Minibinder variants against an Activator of Hsp90 ATPase homologue

The target is the Activator of Hsp90 ATPase homologue 1/2-like C-terminal domain-containing protein from Alphaproteobacteria.

Target sequence: MTPSRSTTVSRFIAAPRERIYRAFLDADAVATWLPPDTMKGIVHAFEGREGGAFSMSLVYPDDETSQPGKTSDKTDRFEGRFAKLVPDERIVWATIFDSEDEGFSGEMTVSTMLSPADGGTDVTMVCGNIPSGIRLEDNEEGCRSTLGNLAAFVGG

Starting minibinder: MSDLMGIRELKEALEGASPEEKKRLIAEFAIMVLGIDENELMLGFFESLLDKAEDVDKQLEVILEFIEQVMPERIEELEEADRR

In silico complex, binder last:
């Protein structure tokens, strides 16, 4: 049955672990690199310390050809906390989607591990307890995109 | 292999193993529990994490804490495995 609903994605980033780690603890940084290129991140709360809470929305930009009065602004909102922080090594987010859809229930973990490598850092993102409403392949693609944005953000 | 190994079974596999073999077995255990496709990167990550621990009991503590943080739902599965 029953491999856990999880994904693992890795990427080499040409930046030191310390720079990458700081990019997870800065609200403006996370709002910049975390969203897919087609979306904008809006941070509602962000306490970048172990046990700290965060709240964020991912928003599609409106299509300029949209009719006035349409409500097509799509927003994904989620809440979370920094469940574990190991300086320069590991960031664990525990997240809950703001949705009454049963397919988005439960607490999803997003764990990022930073391993030193020649000329940079090997970054691995492991997601666990992925809600049933998210296809695993889509989550993997999202993680690859996010790590690509992170690489660009930290200079890589 | 397809069934989740519990901590009791892991400890049995560790008996008689060299310190390096114990480290590798514990790292492989973590990869299996987390459902990560085995690769040299994550194996190396776990071995480096385990190198910080003083002994096998601490290595087991470290890895179980890691699993609980990253995929807490797997802890219940490990407990079920030990009850078999």
């Amino acid at each position: 049955m029953t491999p856990s609903r999880s994904t693992t994605v890795s990427r080499f980033i040409a930046a030191p672990r310390e720079r990458i780690y700081r990019a997870f603890l800065d609200a403006d940084a996370v709002a910049t690199w975390l969203p897919p290129d087609t979306m904008k991140g809006i941070v509602h709360a962000f306490e970048g310390r172990e046990g700290g809470a965060f709240s964020m929305s991912l928003v599609y930009p409106d299509d300029e050809t949209s009719q006035p009065g349409k409500t097509s602004d799509k927003t994904d909102r989620f809440e979370g906390r920094f469940a574990k922080l190991v300086p320069d090594e590991r960031i664990v987010w525990a997240t809950i989607f703001d949705s009454e859809d049963e397919g988005f229930s439960g607490e999803m973990t997003v764990s990022t591990m930073l391993s030193p490598a020649d000329g940079g850092t090997d970054v691995t993102m492991v997601c666990g307890n992925i809600p049933s409403g998210i296809r695993l392949e889509d989550n993997e693609e999202g993680c690859r995109s996010t790590l690509g944005n992170l690489a660009a953000f930290v200079g890589g | 292999m397809s069934d989740l190994m519990g901590i009791r079974e892991l400890k049995e596999a560790l008996e008689g193993a060299s310190p390096e073999e114990k480290k590798r077995l514990i790292a492989e255990f973590a990869i299996m529990v987390l459902g990560i496709d085995e690769n040299e990167l994550m194996l190396g990550f776990f071995e480096s994490l385990l190198d910080k621990a003083e002994d096998v009991d601490k290595q087991l503590e470290v890895i179980l804490e890691f699993i609980e943080q990253v995929m807490p739902e797997r802890i219940e599965e490990l407990e079920e495995a030990d009850r078999r």

All structures and binding outcomes here are computer predictions, not measurements.

Variant 1. Met71Leu/Arg74His changes a binder loop residue that rests against target Ser6 and Gly128, and a helix 5 residue that grazes target Ser4. Predicted binding is greatly reduced relative to the starting design. The model gives no reliable placement for the binder. Branched leucine may fit this spot less well than flexible methionine, but the histidine could also be responsible. Neither swap is kept.

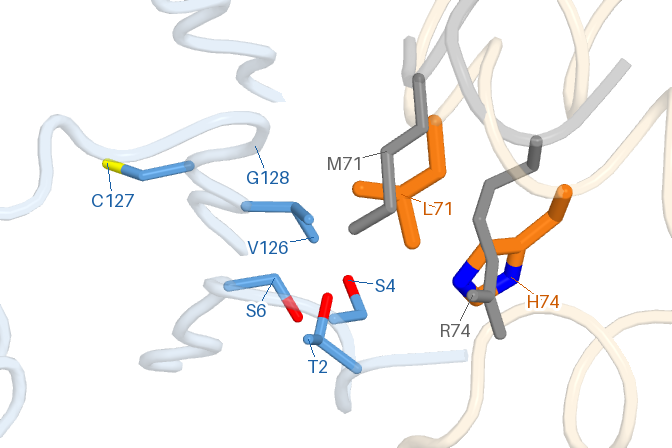
Met71Leu/Arg74His near target Ser4, Ser6 and Gly128, with old side chains in gray, new ones in orange and target residues in blue. Throughout, dashed lines are the polar contacts of just the one model drawn; a bond that most other predictions lack is treated as absent in the text.

Variant 2. Gln69Ile replaces a glutamine in binder helix 4 that lies against target Lys84 and hydrogen bonds to target Arg90. The variant comes out far behind the starting design in the prediction and is dropped. Its bound position is uncertain. Isoleucine's side chain cannot hydrogen bond, so the likely cost is the loss of a polar partner for this basic patch.

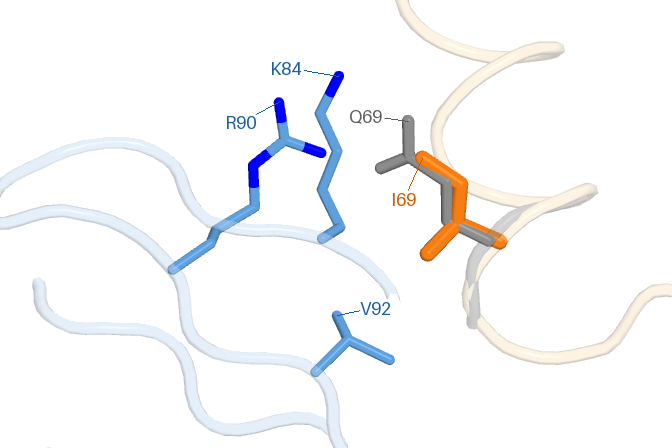
Gln69Ile with target Lys84, Arg90 and Val92.

Variant 3. Met71Phe alters only the binder methionine that meets target Ser6 and Gly128. The calculation strongly disfavors it, and methionine stays. Phenylalanine touches the same target residues. Elsewhere, binder Val70 loses target Val126, binder Met42 gains target Met113, and binder Arg74 forms a hydrogen bond to target Ser4. The rigid ring may shift how the binder sits, although these mixed changes do not explain so large a drop.

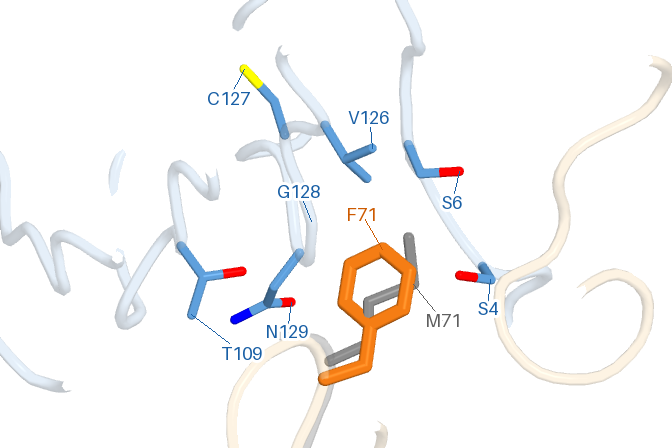
Met71Phe with target Ser4, Ser6, Val126 and Gly128.

Variant 4. Leu41Phe/Phe45Ala changes binder helix 3, where Leu41 contacts target Asp122 and Phe45 lies on target Met113. The pair is expected to reduce affinity sharply, so the starting design stands. No dependable complex emerges. Alanine probably leaves the hydrophobic methionine uncovered, but a poor fit of the new ring at position 41 cannot be excluded.

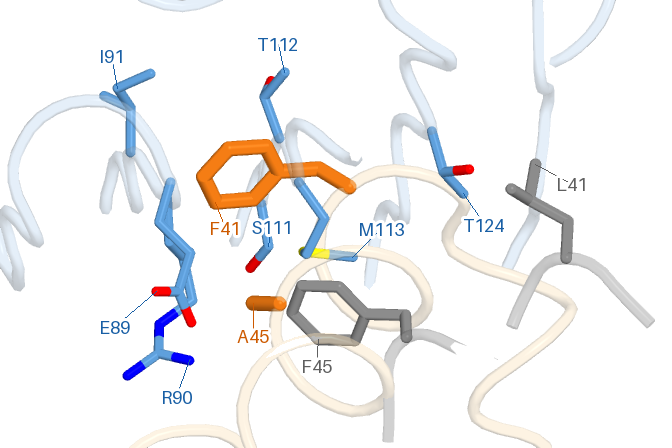
Leu41Phe/Phe45Ala laid onto the earlier design's pose, with target Glu89, Arg90, Met113 and Thr124.

Variant 5. Lys52Glu reverses the charge of a residue in binder helix 3 that forms a salt bridge with target Glu89. Predicted binding is much reduced, and lysine is retained. The model cannot place this variant with confidence. The swap would turn an attraction into a repulsion between carboxylates, which suggests that the positive charge matters here.

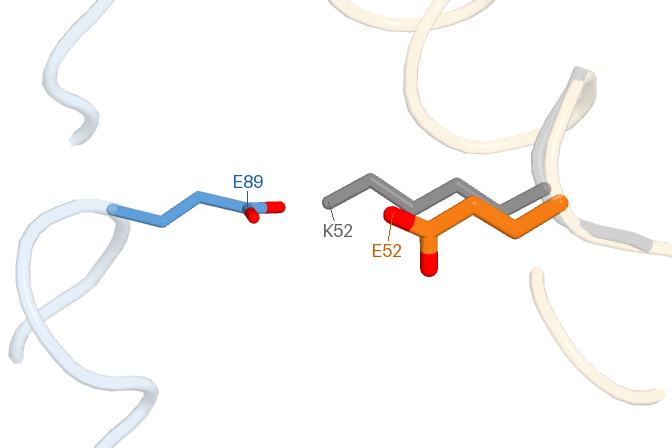
Lys52Glu laid onto the earlier design's pose, beside target Glu89.

Variant 6. Met42Glu/Leu49Glu puts acids into binder helix 3, where Met42 rests on target Thr124 and Leu49 brushes target Glu89 and Arg90. This variant falls far behind the starting design in the prediction and is set aside. It has no well-defined binding position. Burying a charge at position 42 could be costly, as could bringing Glu49 near target Glu89, and the effects are not separated.

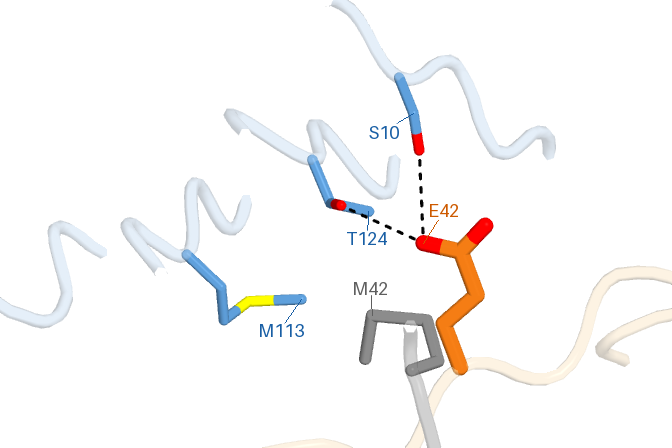
Met42Glu with target Ser10, Met113 and Thr124.

Variant 7. Leu34Tyr/Met42Gln enlarges a residue in binder helix 2 that just reaches target Ser6, and makes the side chain on target Thr124 polar. The combination is heavily disfavored by the calculation and is not carried forward. Its contacts cannot be assigned reliably. Glutamine is neutral, so the loss of a hydrophobic side chain at position 42 may be what this variant shares with variant 6. Crowding by the tyrosine is also possible.

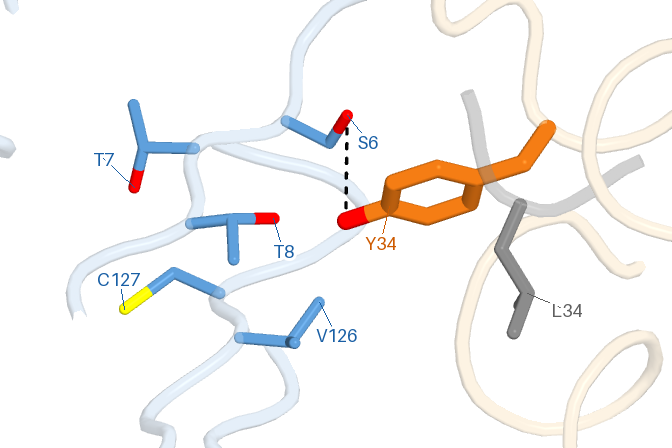
Leu34Tyr with target Ser6, Thr8 and Val126.

Variant 8. Leu41Pro replaces the leucine in binder helix 3 that contacts target Asp122. Predicted binding is improved, making this the best design so far. Proline keeps the Asp122 contact, and neighboring binder Met42 now also reaches target Met113. Proline restricts the backbone and is often well tolerated near the start of a helix, so it may steady this segment against the target's strands.

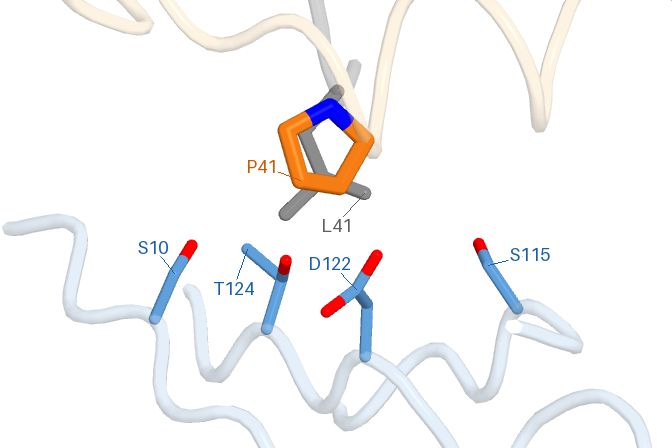
Leu41Pro with target Ser10, Ser115, Asp122 and Thr124.

Variant 9. Phe45Trp, made on the Pro41 design, enlarges the binder ring that now lies against target Glu89 and Met113. The swap is expected to reduce affinity greatly and is discarded. The model finds no convincing bound arrangement. Tryptophan is still aromatic, so the likely problem is that its fused rings are too broad for the space.

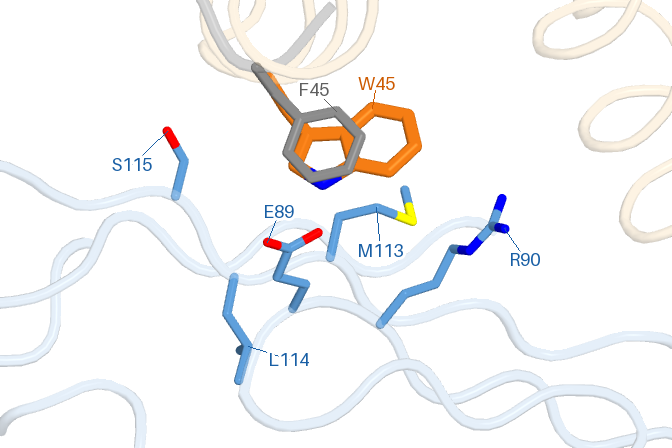
Phe45Trp with target Glu89, Arg90, Met113 and Leu114.

Variant 10. Pro41His/Val70Leu changes the binder proline on target Asp122 and a helix 4 valine that touches target Ser111 and hydrogen bonds through its backbone to target Thr109. In the prediction it comes out far behind the best design so far, and neither swap is kept. No trustworthy interface remains to inspect. Histidine gives up proline's rigidity, while the longer leucine might push the binder backbone away from Thr109. Either could account for the result.

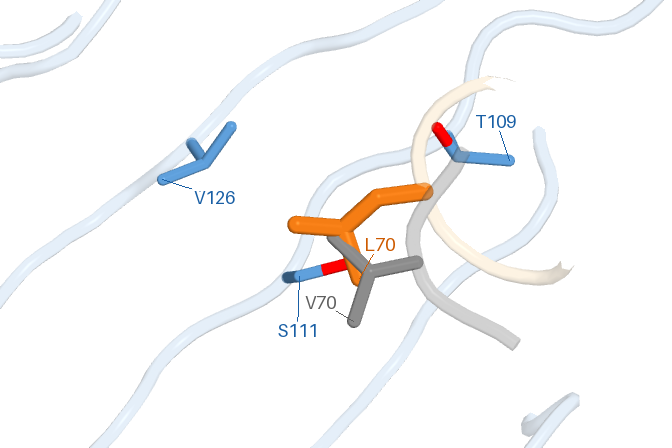
Val70Leu with target Thr109, Ser111 and Val126.

Variant 11. Pro41Leu/Pro72Ser restores leucine opposite target Asp122 and replaces a proline in binder helix 5 that only skims target Thr109. The calculation strongly disfavors the pair, so both prolines stay. The binder's placement becomes uncertain. This sequence differs only by Pro72Ser from the starting design, which has a defined interface. That points to a role for Pro72, perhaps in shaping the backbone beside binder Val70 and Met71.

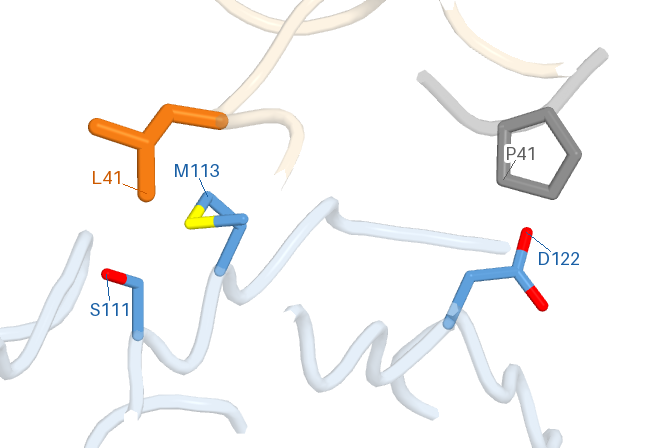
Pro41Leu laid onto the earlier design's pose, with target Ser111, Met113 and Asp122.

Variant 12. Phe45Asn puts a small amide in place of the binder ring that meets target Glu89 and Met113. Predicted binding is reduced by a wide margin, and the Pro41 design stands. The model does not settle on a bound position. Asparagine is probably too short and polar to cover the methionine, consistent with the alanine-containing variant 4.

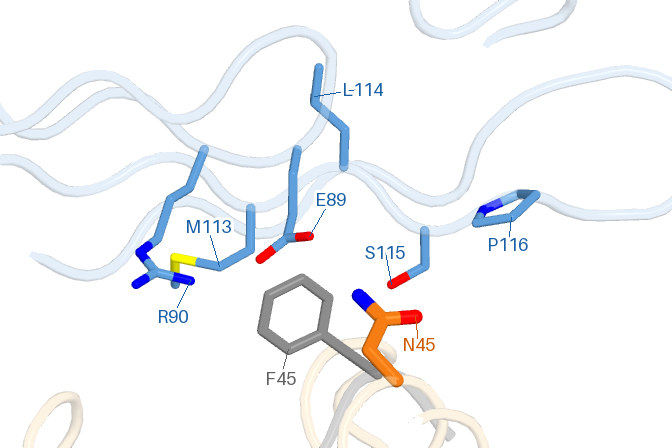
Phe45Asn laid onto the earlier design's pose, with target Glu89, Arg90 and Met113.

Variant 13. Met1Lys/Phe45Tyr changes the binder's first residue, which has no lasting target contact, and adds a hydroxyl to the ring on target Glu89 and Met113. The variant comes out ahead in the prediction, and both swaps join Pro41 in the best design so far. Tyr45 keeps the old contacts, reaches target Leu114 and hydrogen bonds to target Arg90, while Lys1 still has no steady partner. Tyrosine plausibly preserves the ring's fit while adding a polar anchor, though neither swap is tested alone.

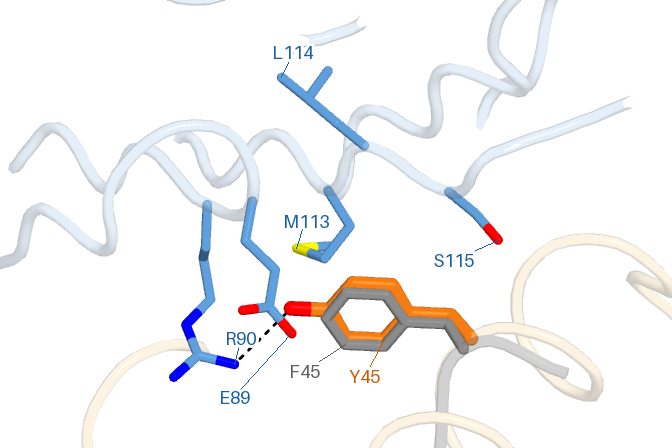
Phe45Tyr with target Glu89, Arg90, Met113 and Leu114.

Variant 14. Ile36Leu/Pro41Glu alters a binder loop residue on target Thr8 and the proline, which now touches target Ser10 as well as Asp122. Relative to the best design so far, the pair is expected to reduce affinity substantially, and it is dropped. The modelled complex is too uncertain to read. Glutamate would loosen the backbone and place a negative charge beside Asp122, although the altered branching at position 36 may contribute.

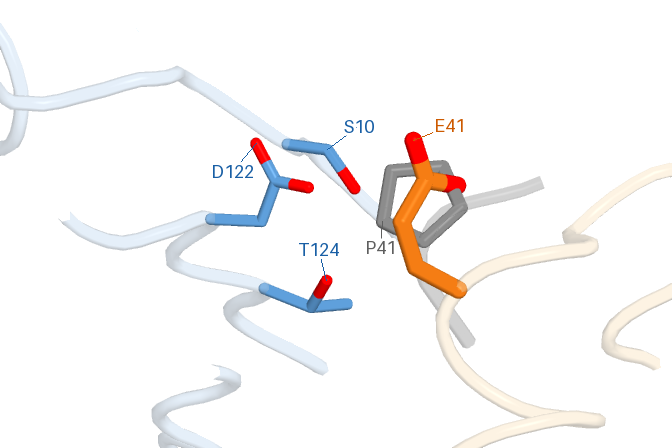
Pro41Glu with target Ser10, Asp122 and Thr124.

Variant 15. Ile36Ser/Pro41Gln puts neutral polar side chains at the same binder positions, where isoleucine meets target Thr8 and proline meets target Ser10 and Asp122. It is strongly disfavored by the calculation and is not kept. Ser36 and Gln41 touch the same target residues as their predecessors, so the contacts do not explain the result. A smaller hydrophobic surface at position 36 or a more flexible backbone at position 41 might.

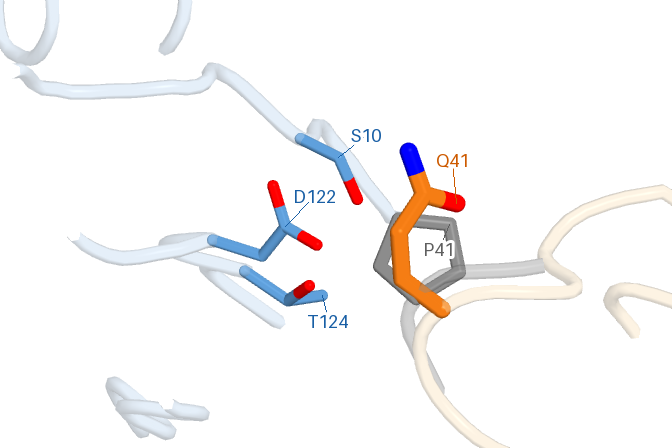
Pro41Gln with target Ser10, Asp122 and Thr124.

Variant 16. Leu4Phe/Val70Leu changes a binder loop residue with no persistent target contact, and the valine that sits against target Ser111 and Val126 with its backbone hydrogen bonded to target Thr109. Predicted binding is greatly reduced, and both swaps are left out. No reliable pose is found. Val70Leu also appears in variant 10, which suggests little room for a longer side chain, but it is never tested alone and Phe4 could disturb the binder's fold.

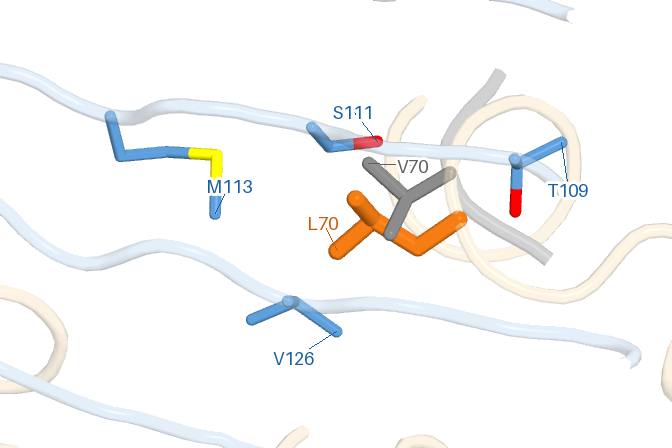
Val70Leu laid onto the earlier design's pose, with target Thr109, Ser111 and Val126.

The best design overall is variant 13, which carries Met1Lys/Leu41Pro/Phe45Tyr. Its predicted binding is greatly improved over the start, and its interface is modelled with confidence.

Final minibinder: KSDLMGIRELKEALEGASPEEKKRLIAEFAIMVLGIDENEPMLGYFESLLDKAEDVDKQLEVILEFIEQVMPERIEELEEADRR

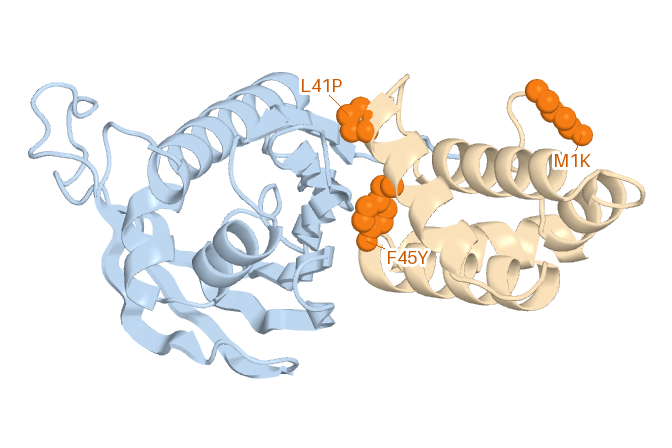
The final complex, with the target in pale blue, the binder in pale orange and side chains that differ from the start as orange spheres.

The predictions favor a binder that covers target Met113 with nonpolar surface and supplies polar partners for the charged residues nearby. Binder Met42, Tyr45 and Phe66 provide the cover. Position 45 appears to want a single aromatic ring, with tyrosine also able to hydrogen bond to target Arg90, whereas tryptophan and asparagine are disfavored. The calculation also favors keeping the positive charge of binder Lys52 opposite target Glu89, and the amide of binder Gln69 beside target Arg90.

At binder position 41, facing target Ser10 and Asp122, proline is preferred to leucine. At position 71, over target Ser6 and Gly128, flexible methionine is preferred to phenylalanine. Binder Pro72 seems worth keeping despite its slight contact. Paired swaps give weaker support for a compact valine at position 70, isoleucine at 36 and a hydrophobic residue at 42. On these predictions, the changes to avoid are acids facing the target's acidic residues, polar replacements for the side chains covering Met113, and extra bulk where binder Val70 and Met71 meet the target's strands.